# Changing a nanobody against rat cystatin-12

The target was cystatin-12 from Rattus norvegicus: KFIEIDKNEEEFAMSMEHVLFHFNENQNDDFAYKFLRVRRSLRKKYTQKYLVDLEMGRTLCGKYDEDIDNCPLQEGPGEKKVRCTYIVETRVWVTEFTILNSTCVQT

The starting nanobody, numbered sequentially along its chain, was: QLQLVESGGGLVQAGGSLRLSCTASGSRGSMGWFRQGPGKEREFVAYILYYIGRTYYADSVKGRFTISRDNAKNTLYLQMNSLKSEDTAVYYCAALQVRGNTAYNVWGKGTRVTVSS

The two are predicted to dock like this:
């Protein structure tokens, strides 16, 4: 059973970062996406499996530019946002993260 | 393929300072430092997130150690101040790499830090 957790919990924050990195590495867009907000932050009770439900937006920066979080979002014709839900198994003691499931929709 | 090369380890007296470096060869995500002391399990020391640059520290090093990066040189640093004998360990650099649907850490070979009292 998944239960609500604080999105600022270290393991969840690390999971969020890793799924964003995975998203940017695997999508065909030349522009990097950054976090917009966390919709749901859940953990499966008695496990290290997290449900990461977040929105991301396309920025003006490329995938390998530094400091993407401070990069402006594209607006108007270039605006693109996605909502993705991930199930992530997190082994924080070795900083390993495995995406078990993912679903993304453009919003 | 991502490779990590640590440097900067050595012998230092208690109260002293040391700066570790880790240079990455290739694309990578978040990076961090771990350490393994004599007879102990490998433990988390410090981590810096790739995109937002937020840093995290183990309680035992807060206020004494500072993690930083130079993205232009693809290099991670660990500034260690006010060193104590319990900081003696092999220090490992780790960096995230994506492979299919899985994100794994790649580990360096480590650099030894010895703090004499």
């Amino acid at each position: 059973k998944f239960i609500e957790i604080d999105k600022n919990e270290e393991e969840f924050a690390m999971s969020m970062e890793h799924v964003l990195f995975h998203f940017n590495e695997n999508q065909n867009d030349d522009f990097a996406y950054k976090f917009l907000r966390v919709r749901r932050s859940l953990r499966k009770k008695y496990t290290q499996k997290y449900l990461v439900d977040l929105e991301m937006g396309r920025t003006l920066c490329g995938k390998y530019d530094e400091d993407i979080d401070n990069c402006p979002l594209q607006e108007g014709p270039g605006e693109k946002k996605v909502r993705c839900t991930y199930i992530v198994e997190t082994r924080v003691w070795v900083t390993e993260f495995t995406i078990l499931n993912s679903t993304c929709v453009q919003t | 393929q991502l490779q990590l090369v640590e440097s900067g380890g050595g012998l230092v007296q208690a109260g002293g300072s040391l700066r570790l470096s880790c240079t990455a060869s290739g694309s990578r995500g978040s990076m961090g430092w771990f350490r393994q002391g004599p007879g102990k399990e490998r433990e988390f020391v410090a981590y810096i997130l790739y995109y937002i640059g937020r840093t995290y520290y183990a309680d035992s090093v807060k206020g004494r150690f500072t993690i930083s990066r130079d993205n232009a040189k693809n290099t991670l640093y660990l500034q260690m101040n006010s060193l104590k004998s319990e900081d003696t360990a092999v220090y490992y650099c780790a960096a995230l790499q994506v492979r299919g649907n899985t994100a794994y850490n790649v580990w360096g070979k480590g650099t030894r830090v010895t703090v004499s009292s």

Every structure and binding outcome described here was computed rather than measured.

## 1. Y47H, L49K and N101S

In the starting binder, Tyr47 lay against target Met14 and Thr95, Leu49 touched target Glu17, and Asn101 paired backbones with target Ile99. Changing all three lowered predicted affinity. No reliable pose emerged, so contacts could not explain the loss.

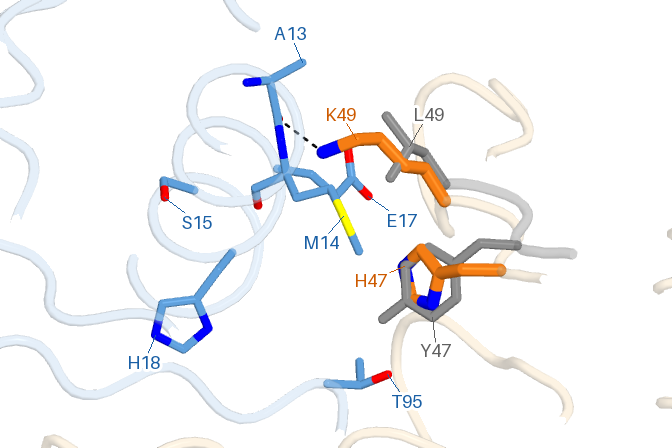
L49K and Y47H near target Met14, Glu17 and Thr95, with old side chains gray, new ones orange and target residues blue. The close-ups each come from a single predicted structure, whose polar contacts are dashed; the description keeps to bonds found in a majority of the models.

## 2. Y47S

This variant replaced only the binder ring that rested on target Met14 and Thr95. Computed binding went up, and the change was kept. Ser47 just grazed target Glu10, while binder Ser30 and Leu49 gained contacts with target Glu17 and Ala13, and some other contacts disappeared. The smaller side chain may have let the binder settle differently against the target helix.

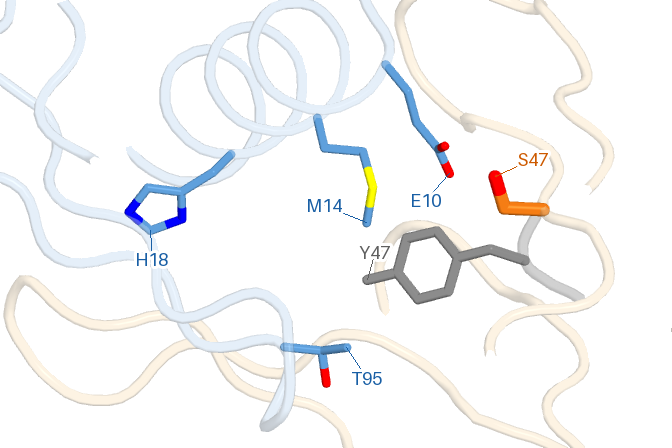
Y47S with target Glu10, Met14, His18 and Thr95.

## 3. R54Q

Binder Arg54 hydrogen-bonded to target Asn8. With glutamine there, predicted affinity was about the same, so arginine stayed. Gln54 had no lasting target contact, suggesting that the bond was dispensable.

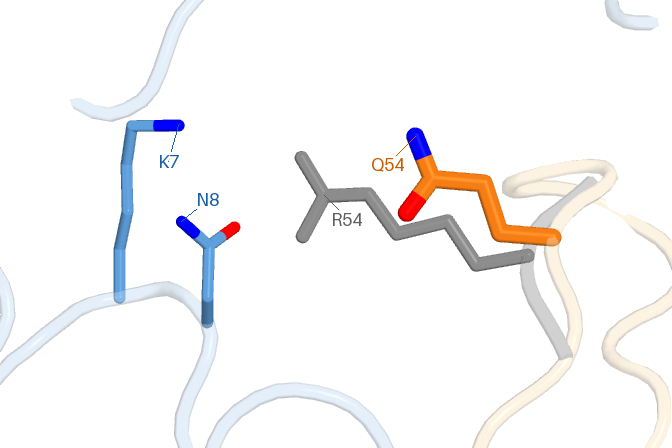
R54Q beside target Lys7 and Asn8.

## 4. R28T, I52L and N101D

Binder Arg28 skimmed target Phe21, and Ile52 sat against target Met16, Glu17 and Leu20. Binder Asn101 hydrogen-bonded to target His22 and the Ile99 backbone. The variant brought a large predicted loss and could not be placed reliably. A negative charge at position 101 may have suited this acidic surface poorly, but its effect was not isolated.

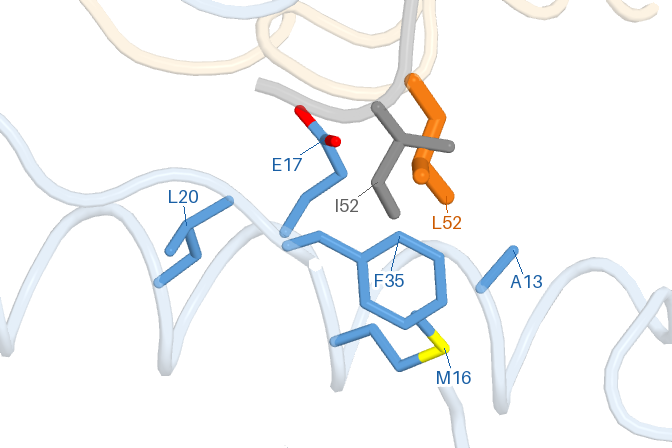
I52L among target Ala13, Met16, Glu17, Leu20 and Phe35.

## 5. Y51H, G53R and N101Y

Binder Tyr51 spread across target Glu17, Leu20, Phe21, Asn24 and Ile68. Gly53 scarcely reached target Asp69, while Asn101 held target His22 and Ile99. Computed binding fell sharply, leaving no dependable pose. Histidine, smaller and more polar, perhaps could not replace the tyrosine's broad packing, although either accompanying change could have contributed.

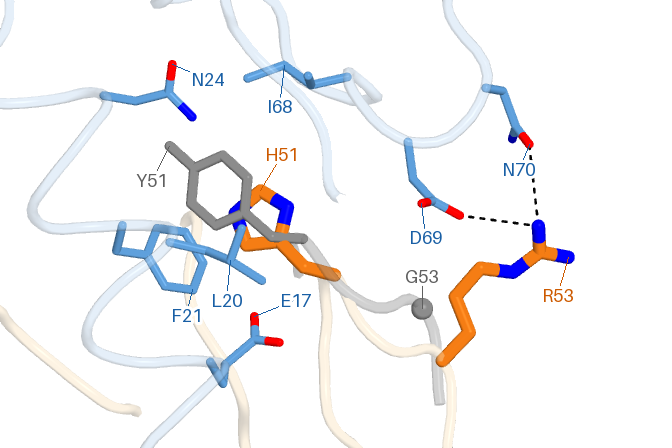
Y51H and G53R with target Glu17, Leu20, Phe21, Asn24, Ile68 and Asp69.

## 6. V98L and A103S

Binder Val98 touched target Phe21, while Ala103 leaned on target His18 and paired backbones with target Phe97. The result was a predicted gain, and both changes joined Y47S in the best design so far.

Leu98 reached target His22 and Glu25 as well as Phe21. Ser103 kept the backbone pairing, touched target Phe21 and hydrogen-bonded to His18. Binder Arg28 also formed a salt bridge with target Glu25. Leucine's longer reach, serine's hydroxyl or both may have improved the fit to the helix.

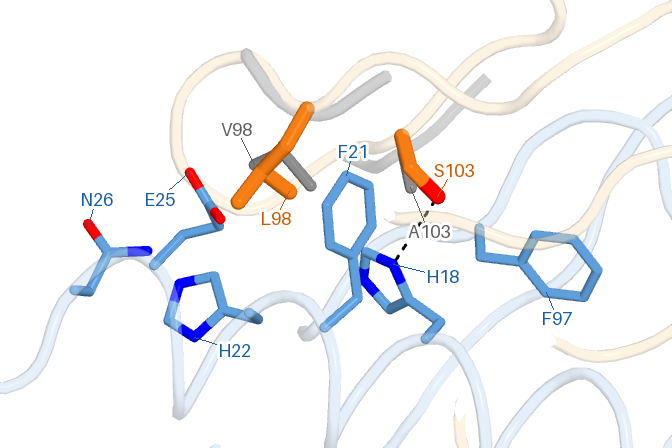
V98L and A103S with target His18, Phe21, His22, Glu25 and Phe97.

## 7. L96N and N101D

Binder Leu96 rested against target Phe97, and Asn101 hydrogen-bonded to target His18, His22 and Ile99. Predicted affinity was far lower after these changes, and the pose was uncertain. Losing a hydrophobic partner for Phe97 was one plausible cause. Aspartate at position 101, shared with variant 4, was another.

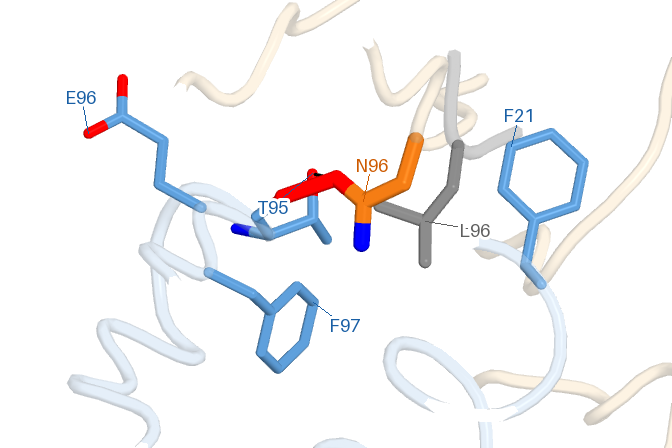
L96N near target Phe21, Thr95, Glu96 and Phe97.

## 8. I52S, Y56N and L98M

Binder Ile52 nestled among target Met16, Glu17, Leu20 and Phe35. Tyr56 covered target Glu10 and Ala13, and Leu98 met target Phe21, His22 and Glu25. A large predicted loss followed, with no trustworthy pose. The smaller, polar serine and asparagine probably gave up useful packing, though the methionine's role could not be separated.

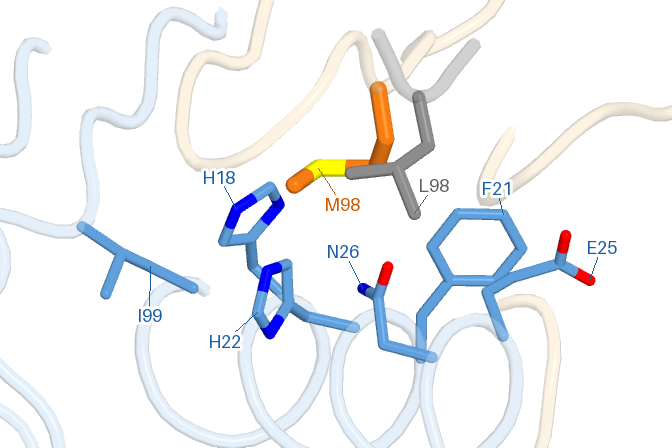
L98M with target Phe21, His22 and Glu25.

## 9. Y50R and S103A

Binder Tyr50 touched target Ile68 and made a backbone hydrogen bond to Glu17, while Ser103 bonded to target His18 and Phe97. Computed binding held roughly level, and neither change was kept.

Arg50 retained the Glu17 bond and added bonds to the backbone of target Lys63 and Asp65. Ala103 still paired with target Phe97 but lost the His18 bond. The effects may have cancelled, or both may have been small.

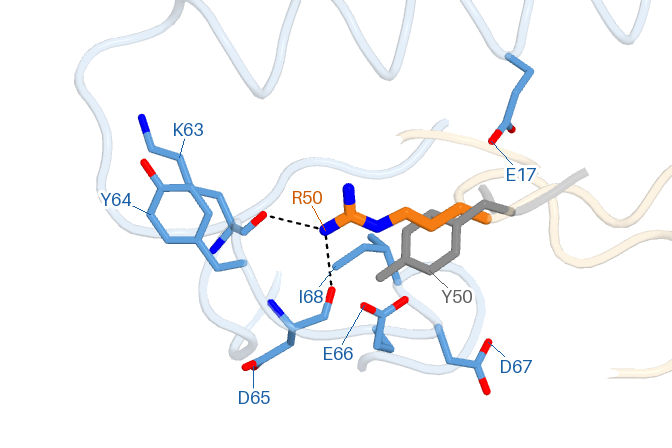
Y50R with target Glu17 and the stretch from Lys63 to Ile68.

## 10. R28T

Binder Arg28 formed a salt bridge with target Glu25 and lay against Tyr64. Threonine left predicted affinity essentially unchanged and was not adopted. Thr28 only brushed target Phe21, while binder Ser27 and Tyr50 took up contact with target Tyr64. The salt bridge apparently added little, or the new packing offset its removal.

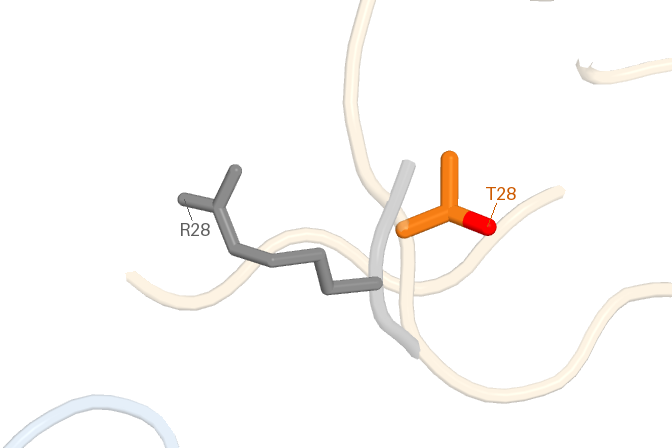
R28T, with the old binder overlaid on the new pose and no target residue near enough to draw.

## 11. R54Q and N101M

Both original binder residues made hydrogen bonds, Arg54 to target Asn8 and Asn101 to target His22. The variant was a probable predicted loss and was set aside. Gln54 hardly reached Asn8, and Met101 kept its backbone bonds but exchanged the His22 bond for packing. Since R54Q alone had been neutral earlier, methionine or the combination seemed the likelier cause.

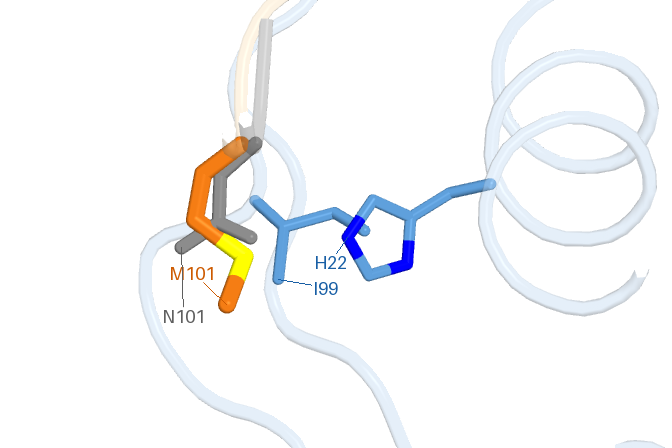
N101M beside target His22 and Ile99.

## 12. Y51T and S103W

Binder Tyr51 lay along target Glu17, Leu20, Phe21 and Asn24, and Ser103 sat among target His18, Phe21 and Phe97. Computed binding went down steeply, and no pose was convincing. Threonine may have been too short to cover the helix, tryptophan too bulky to fit between helix and strand, or both.

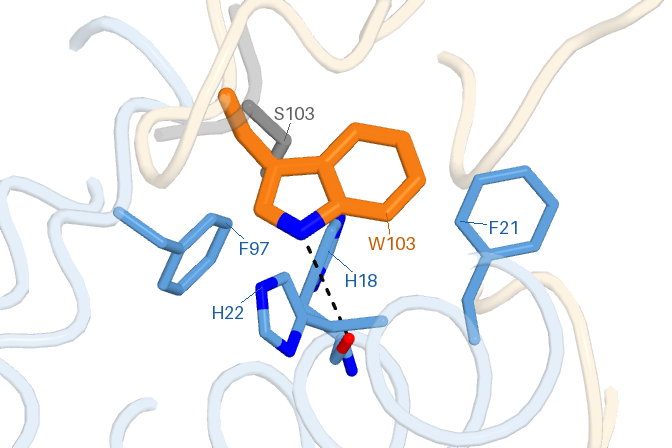
S103W with target His18, Phe21, His22 and Phe97.

## 13. Y50R, I52L and Y104R

Binder Tyr50 touched target Ile68, Ile52 occupied the patch around target Met16 and Phe35, and Tyr104 rested on target Glu96. Predicted affinity was much higher, making this the best design so far.

Arg104 formed a salt bridge with target Glu96, and Leu52 contacted target Ala13, Met16 and Phe35. Arg50 and Leu52 both kept backbone bonds to target Glu17. Added positive charge plausibly suited the acidic surface, but no change was tested alone.

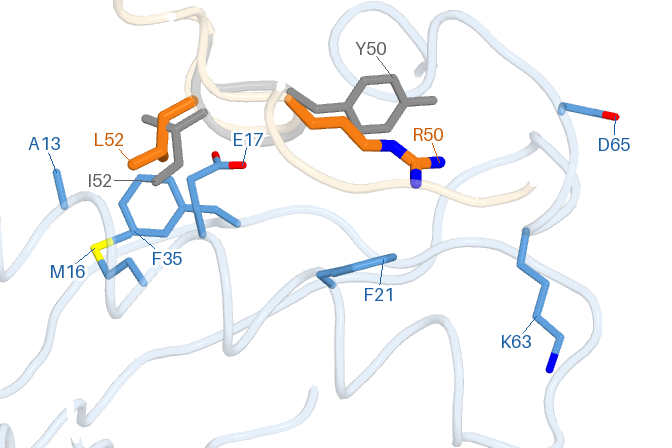
I52L and Y50R with target Ala13, Met16, Glu17, Phe35, Lys63 and Asp65.

## 14. G53P, R99E and N101Y

Binder Gly53 and Arg99 had no persistent target contacts, whereas Asn101 bonded to target His18, His22 and Ile99. The changes gave a slight predicted gain and were kept.

Pro53 touched target Asp69 and may have stiffened its own loop, while Glu99 found no regular partner. Tyr101 preserved the backbone bonds and lay against target His22 and Ile99. Met101 had done likewise in variant 11, so those contacts alone did not explain the gain.

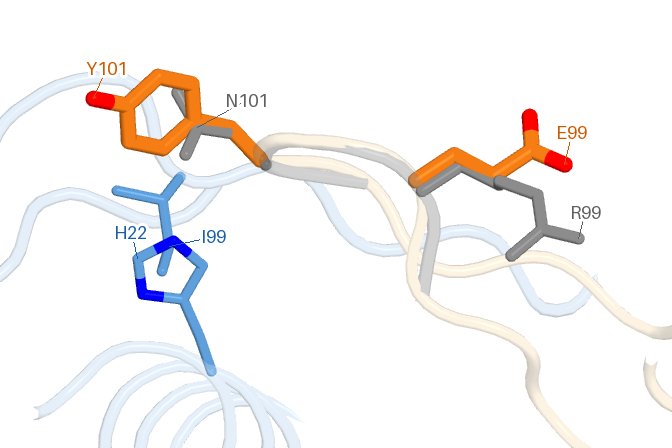
N101Y and R99E with target His22 and Ile99.

## The final design and what the predictions favored

Variant 14 was the best overall, with far higher predicted affinity than the start. It carried Y47S, Y50R, I52L, G53P, V98L, R99E, N101Y, A103S and Y104R.

Its sequence was: QLQLVESGGGLVQAGGSLRLSCTASGSRGSMGWFRQGPGKEREFVASILRYLPRTYYADSVKGRFTISRDNAKNTLYLQMNSLKSEDTAVYYCAALQLEGYTSRNVWGKGTRVTVSS

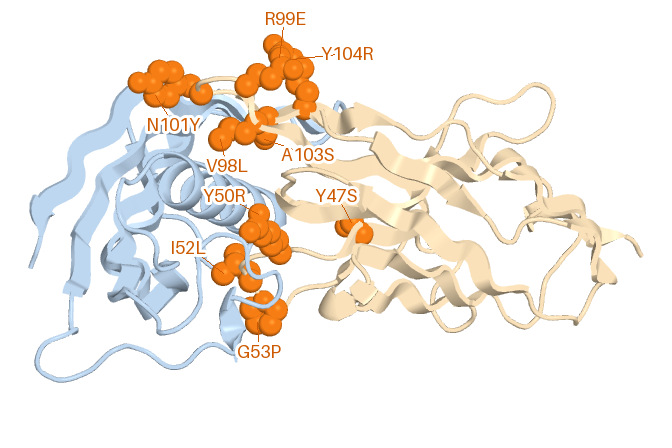
The final complex, with the target pale blue, the binder pale orange and side chains that differ from the start as orange spheres.

The predictions favored a binder that covered the target helix from Met16 to Glu25 with aromatic and aliphatic side chains: tyrosine at binder position 51, leucine or isoleucine at 52, and leucine at 98. On the neighboring target strand, they favored binder Leu96 against Phe97 and backbone pairing from positions 101 and 103 to Ile99 and Phe97. Retained designs had asparagine or tyrosine at 101 and a small residue at 103.

Around this core, the predictions favored serine at binder position 47, the only improvement traced to a single change, and arginines at 50 and 104, which finally bridged to target Glu25 and Glu96. They disfavored combinations that shrank Tyr51, put small polar residues at 52, 56 or 96, or introduced Asp101 or Trp103, although none of these was tested on its own.